Designing a nanobody against a Lotus japonicus ribosomal protein

How can one small binder cover a surface where oily side chains, exposed backbone and charges of both signs lie side by side? That is the problem posed by this site on the ribosomal protein L18e/L15P domain-containing protein of Lotus japonicus. All structures here are computed, so every effect on binding is a prediction, not a measurement.

Target sequence: MTLMKRYVLRLFTSLKYITANVVDRNNGRIVATSSTVEHAMKESLECGRSCNAKAAAIVGEVLARRLKVEGLNEGEGRGIHVNVKKEVEKKGFKNQTKIWAVVNALKNNGVKLVLDDEDDTNSSWPNS

Starting nanobody: EVQLQESGGGLVQAGGSLRLSCAASGSTSSIRSMGWYRQAPGKQREVVAVITRGGFTLYVDSVKGRFTISRDNAKNTVYLQMNSLKPEDTAVYYCNVLSRSRGYSEEWGKGTLVTVSS

Predicted complex (target, then binder):
Amino acid sequence: MTLMKRYVLRLFTSLKYITANVVDRNNGRIVATSSTVEHAMKESLECGRSCNAKAAAIVGEVLARRLKVEGLNEGEGRGIHVNVKKEVEKKGFKNQTKIWAVVNALKNNGVKLVLDDEDDTNSSWPNS
Amino acid sequence: EVQLQESGGGLVQAGGSLRLSCAASGSTSSIRSMGWYRQAPGKQREVVAVITRGGFTLYVDSVKGRFTISRDNAKNTVYLQMNSLKPEDTAVYYCNVLSRSRGYSEEWGKGTLVTVSS
């Protein structure tokens, strides 16, 4: 089965880390990942008291490079989907700064992102 | 395919306000989100605000409480009301449309310059 939203971006954060995963919804596998907890990245980042927008941007830049290596930076023509409403509601993303740092880094490094929400029931734009 | 027409940029003193407009035409039923991005000299383009098809709005933290994204369904137009402007808001502002029919489509406006003087 080929899904319209095959490749999806999932974000996780706490005060001490940021992780960004791209998941293939066909099989549930993570096809690319980037995280501040990786040894090389952890030593170059200062997430001592909290991970900030700079750390999130580096996570995004690294993820973009890994997606290009996998040939998935355009999601095989579908783009990589992110449900921004759902991501903002996750713990640690309320202020949106980290989400946007990751999103900007991905878009600026050749990743085709589709910014969407869970309510995909309307075909008309904009809804009145 | 969606075409974009931006307007509303200009020069304003710190503390002032501007309203940017972005009119969309063409196949607007396929739009998933519209938004505003900005690029300051020597910096990469960054998100400012996004409004999704379901009406969910998102803002970068530095503009929350000062900027408001909204839409006018009758005109297929998205607005960015920018209040309490700061010199740090100086940038070229770009309208962005993300669409999905069979596949991914992204359209950018030409950009409109906003200059905030102290």

Numbering is sequential along each chain and follows no antibody scheme. Every replacement is in the binder, and each mutant is built on and compared with the current lead, initially the starting nanobody.

1. Q: What verdict would you give F56V for predicted binding? A: Strongly unfavourable; binding goes far down. Phe56, in CDR2, packs against the target's Val84, Lys85 and Val88, whereas the mutant has no reliable pose. Valine is probably too short to cover this patch.

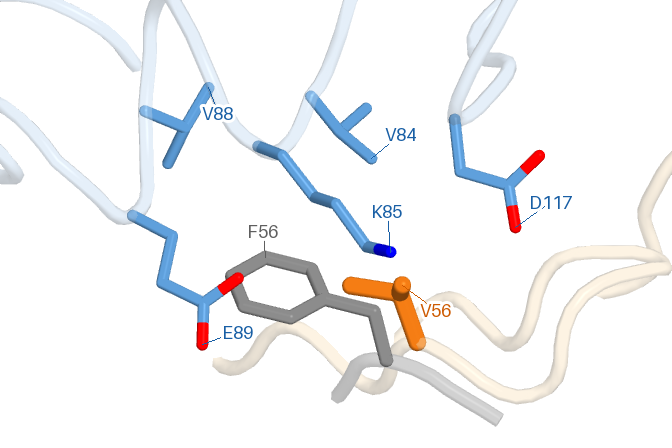
F56V beside target Val84, Lys85 and Val88, with the old side chain gray, the new one orange and target residues blue. The close-ups each come from a single predicted structure, whose polar contacts are dashed; the text counts only contacts that most of the models share.

2. Q: Does modelled binding survive T57H intact? A: No, it weakens sharply. Thr57 in CDR2 only grazes the target's Gln96, yet with histidine the binder cannot be placed with confidence. So slight a contact does not explain the loss.

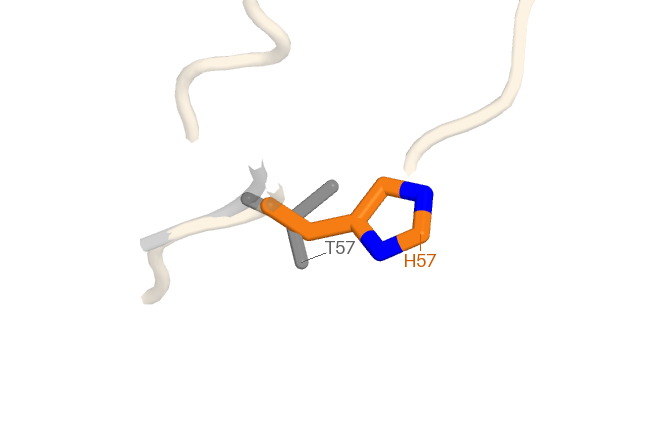
T57H, with no target residue near enough to draw.

3. Q: Estimate whether S101Y improves, impairs or maintains binding. A: It likely impairs it. Ser101 in CDR3 just brushes the target's Met4. Tyrosine offers more surface but yields no trustworthy pose, and the contacts do not say why.

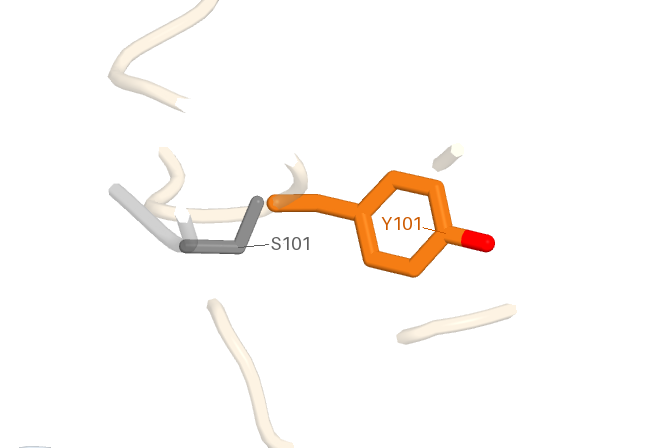
S101Y, with no target residue within drawing range.

4. Q: True or false: relative to the current lead, V50Y is predicted to favour binding. A: False; it would strongly disfavour it. Val50 in CDR2 rests against the target's Trp100, and the mutant finds no dependable fit. A phenol ring presumably crowds a space suited to a compact hydrophobic group.

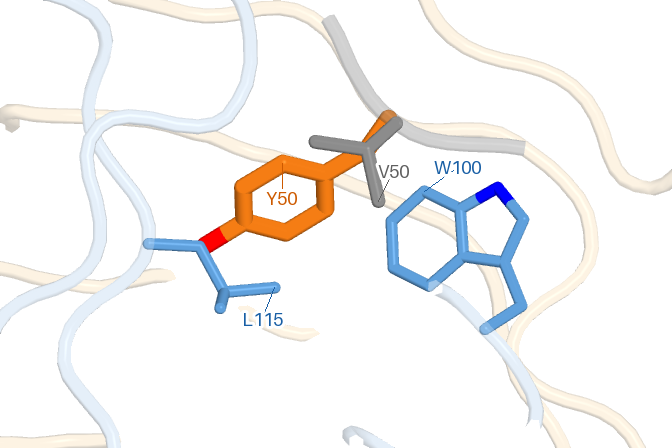
V50Y near target Trp100 and Leu115.

5. Q: How would you judge L58W for computed binding? A: Very unfavourable. Leu58 in CDR2 nestles among the target's Val84, Val88, Gln96 and Trp100. With tryptophan the pose becomes uncertain, suggesting that a rigid double ring cannot fit between these helical residues.

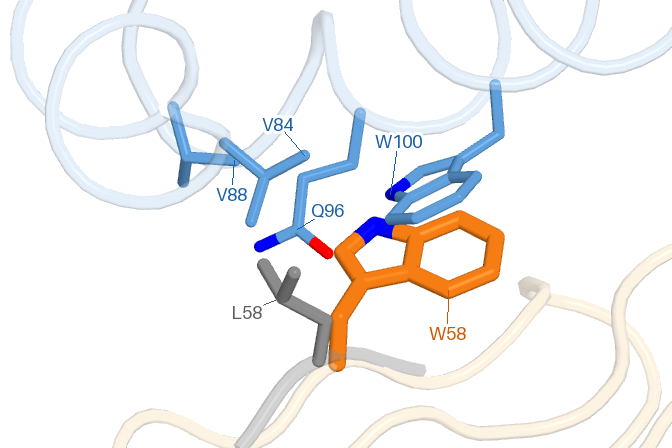
L58W among target Val84, Val88, Gln96 and Trp100.

6. Q: Does predicted binding come through F56Q+G103L intact? A: No, it falls steeply. Phe56 covers the target's Val84, Lys85 and Val88, while Gly103 in CDR3 lightly meets target Gly77. No credible pose remains. Losing the ring could suffice, as mutant 1 suggests, but the two effects cannot be separated.

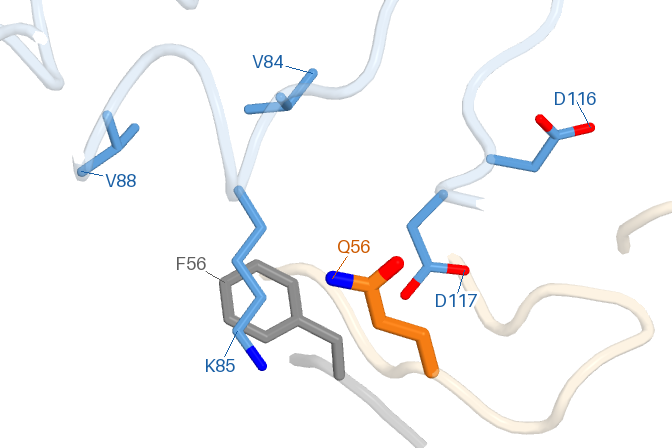
F56Q near target Val84, Lys85, Val88 and Asp117.

7. Q: Would you expect T52A+Y104K to improve, impair or maintain binding? A: It likely impairs it severely. Thr52 in CDR2 packs on target Asp116 and Asp117 and hydrogen-bonds to the latter. Tyr104 in CDR3 pairs backbones with target Gly77 and leans on Val114. The mutant's placement is unresolved. Alanine lacks threonine's hydroxyl, and lysine adds charge near a basic surface, so either might be responsible.

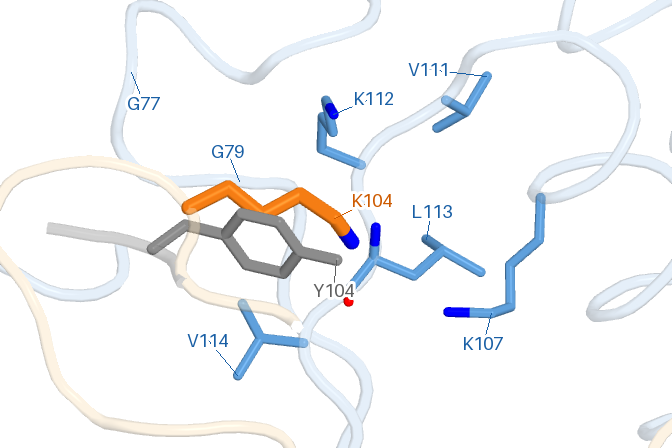
Y104K laid onto the earlier pose, near target Gly77, Lys112 and Val114.

8. Q: True or false: L98F would favour binding in the model. A: False; it would disfavour it. Leu98 in CDR3 lies against the target's strand at Val114 and Leu115. Phenylalanine gives no convincing pose, perhaps because its ring holds the binder off that strand.

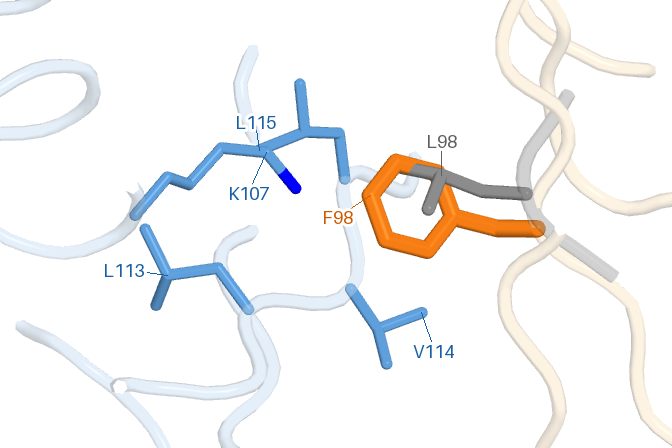
L98F beside target Leu113, Val114 and Leu115.

9. Q: What is your verdict on R100L for predicted binding? A: Favourable; binding goes up. Arg100 in CDR3 packs on target Met4 but puts a positive charge near Lys5. Leucine keeps the Met4 contact and adds target Arg78, probably benefiting from packing without repulsion. Binder Arg32 also gains target Val114 and binder Tyr104 gains Gly79, while binder Lys64 stops packing on Gln96. This mutant becomes the current lead.

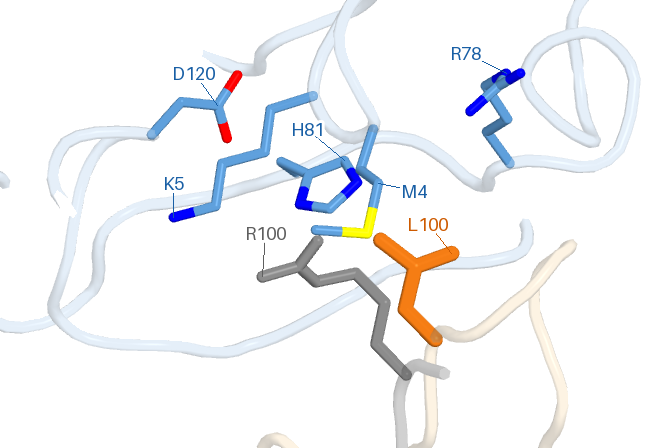
R100L near target Met4, Lys5 and Arg78.

10. Q: Does computed binding survive Y59R+L98F intact? A: No, it weakens. The backbone of Tyr59 in CDR2 hydrogen-bonds to target Gln96 and Trp100, which Arg59 merely skims. Phe98 gives up packing on target Leu115 for glancing contacts with Lys107 and Leu113, although binder Val60 now reaches target Trp100. L98F already cost something alone, so the arginine's share is unknown.

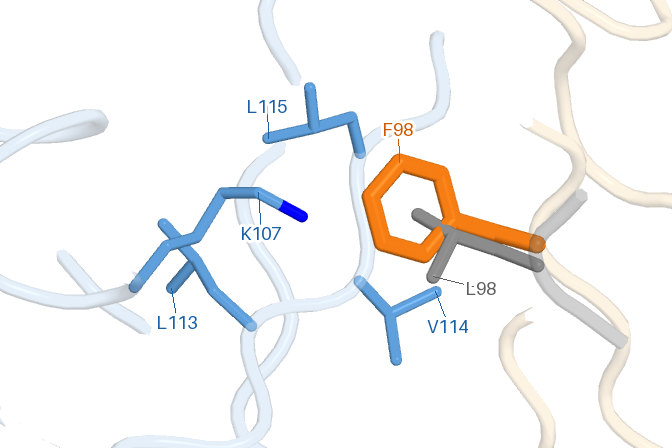
L98F near target Lys107, Leu113 and Leu115.

11. Q: Estimate whether G54R improves, impairs or maintains binding. A: It likely maintains it. Gly54 in CDR2 makes a backbone hydrogen bond to target Asp117. Arginine instead packs against Asp117 and Glu118 with no salt bridge, apparently an even trade. The current lead keeps glycine.

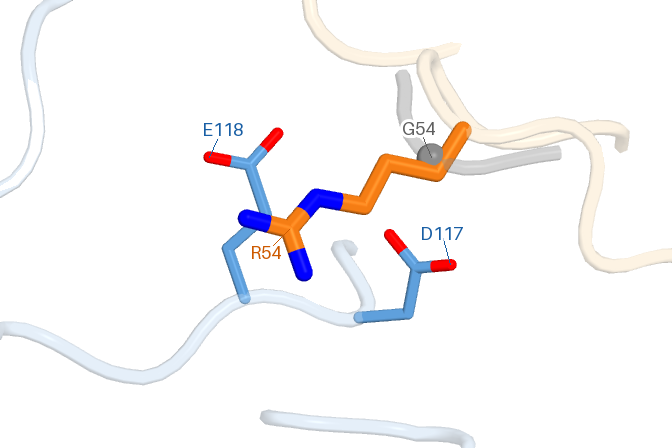
G54R beside target Asp117 and Glu118.

12. Q: True or false: against the current lead, L58F is expected to favour binding. A: False; it would disfavour it heavily. Leu58 here touches target Val84 and Trp100, and phenylalanine leaves the docking in doubt. Even a single ring seems to be the wrong shape, despite being hydrophobic.

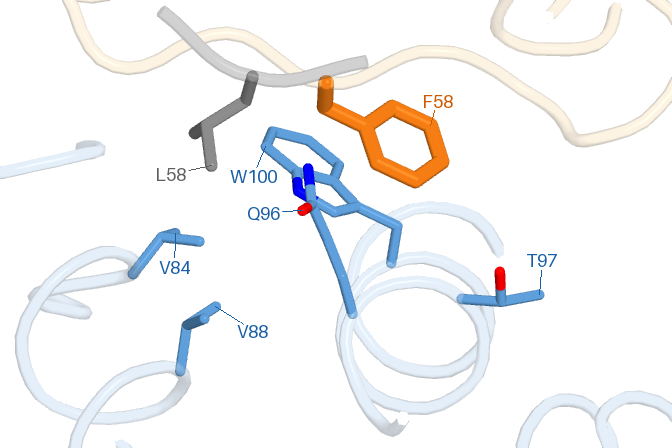
L58F among target Val84, Val88 and Trp100.

13. Q: What verdict would you give E106D for modelled binding? A: Strongly unfavourable. Glu106 in CDR3 forms a salt bridge with target Lys107, and the mutant has no secure pose. Aspartate retains the charge but is one methylene shorter, which may make the pairing harder to fit alongside the other contacts.

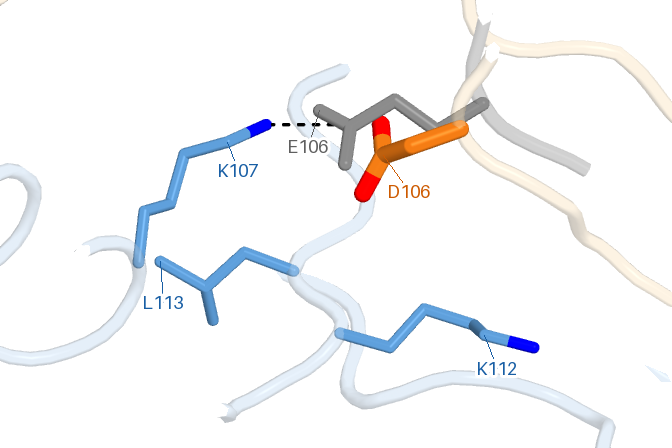
E106D near target Lys107 and Lys112.

14. Q: Does predicted binding survive Y59V intact? A: Yes, and it improves. Tyr59's backbone hydrogen bonds to target Gln96 and Trp100 fade to light contact, while neighbouring binder Val60 gains packing on Trp100. That packing may help, but mutant 10 has it too, so the contacts leave the gain partly unexplained. Y59V joins R100L in the current lead.

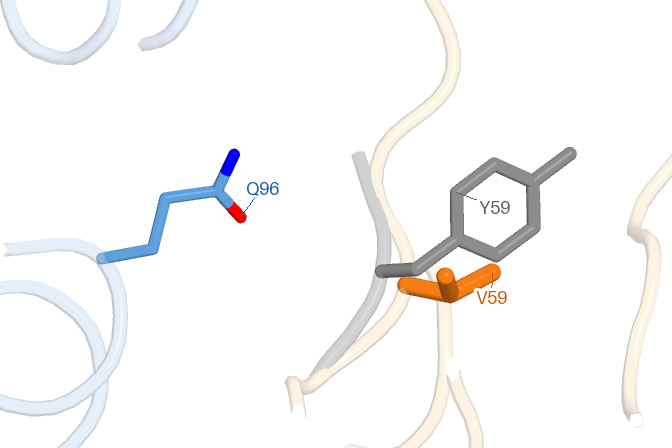
Y59V near target Gln96.

15. Q: Is S33K+Y104V expected to improve, impair or maintain binding? A: It likely impairs it greatly. Ser33 in CDR1 hydrogen-bonds to the backbone of target Leu115. Tyr104 pairs with target Gly77 and spreads over Arg78, Gly79 and Lys112 to Val114. No reliable complex emerges. A long lysine may not fit where serine does, though neither replacement is tested alone.

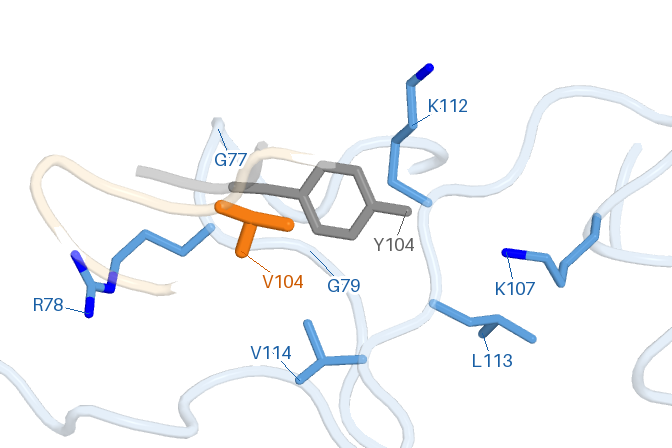
Y104V laid onto the earlier pose, near target Gly77, Arg78 and Val114.

16. Q: True or false: L58Y is predicted to favour binding over the current lead. A: False; it would strongly disfavour it. Leu58 packs on target Val84, Val88 and Trp100, while tyrosine produces no settled pose. Three aromatics now give the same result, pointing to a space that suits a branched aliphatic chain.

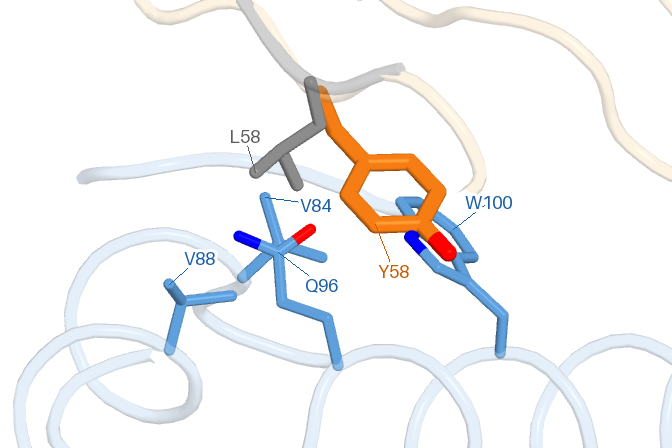
L58Y laid onto the earlier pose, among target Val84, Val88 and Trp100.

17. Q: How would you rate L98T+Y104G for computed binding? A: Favourable; binding goes up. Leu98 packs on target Leu115, whereas Thr98 packs on Val114 and hydrogen-bonds to the Leu115 backbone. Gly104 sheds tyrosine's broad packing and only grazes target Gly77, whose backbone now pairs with binder Gly103. The pose shifts: binder Arg32 leaves target Lys5 and packs on Asp116, while binder Gln44 and Thr52 lose packing on Asn108 and Asp116 respectively. Smaller side chains may let CDR3 settle against the strand, but the credit belongs to the pair. Both enter the current lead.

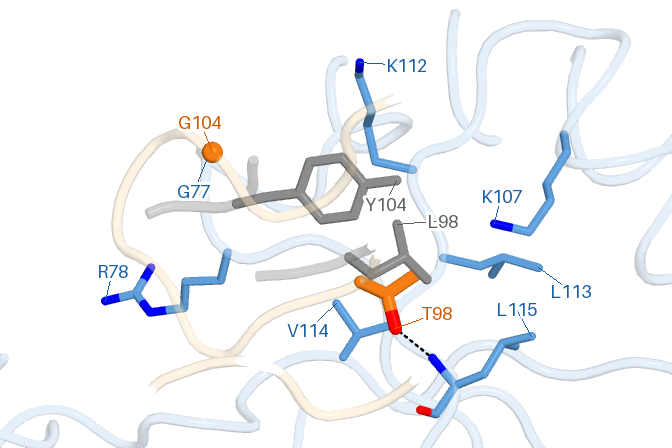
L98T+Y104G near target Gly77, Val114 and Leu115.

18. Q: Does modelled binding survive F56E+E106D intact? A: No, it drops sharply. Unlike Phe56, Glu56 forms a salt bridge with target Lys85, but it loses Val88 and sits near negative Asp117. Asp106 keeps the bridge to target Lys107. The pose moves, and although binder Asn96 and Thr98 gain hydrogen bonds to Lys107, binder Ser33 loses target Leu115 and binder Arg32 stops packing on Asp116. The new polar contacts seem poor compensation, and earlier losses at both positions make either replacement suspect.

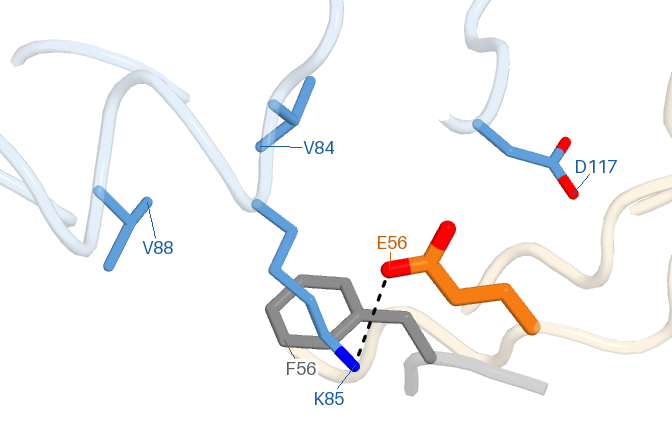
F56E near target Lys85, Val88 and Asp117.

The best design overall is mutant 17, carrying Y59V+L98T+R100L+Y104G. It has a confidently modelled interface and is predicted to bind far better than the start.

Final sequence: EVQLQESGGGLVQAGGSLRLSCAASGSTSSIRSMGWYRQAPGKQREVVAVITRGGFTLVVDSVKGRFTISRDNAKNTVYLQMNSLKPEDTAVYYCNVTSLSRGGSEEWGKGTLVTVSS

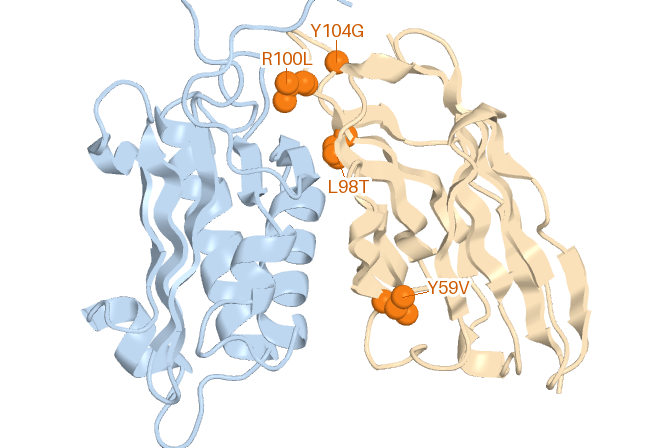
The final complex, with the target pale blue, the binder pale orange and the changed side chains as orange spheres.

What does this target want? On its helical patch of Val84, Lys85, Val88 and Trp100, the predictions favour closely fitted hydrophobic groups: binder Val50, Leu58 and aromatic Phe56, supported by Val47 and Val60, with valine preferred to tyrosine at 59. Along the target's Val114 to Asp117, they favour small hydrogen-bonding residues, namely binder Ser33, Thr52 and Thr98. Thr98 is supported only together with Gly104, in a loop where Gly103 pairs with target Gly77.

The favoured design matches binder Arg32 with target Asp116 and binder Glu106 with target Lys107, and sets neutral Leu100 against target Met4. The predictions argue against aromatics at binder positions 50, 58 and 98, histidine at 57, tyrosine at 101, giving up the ring at 56, shortening Glu106, and placing a positive charge at 100 beside the target's Lys5.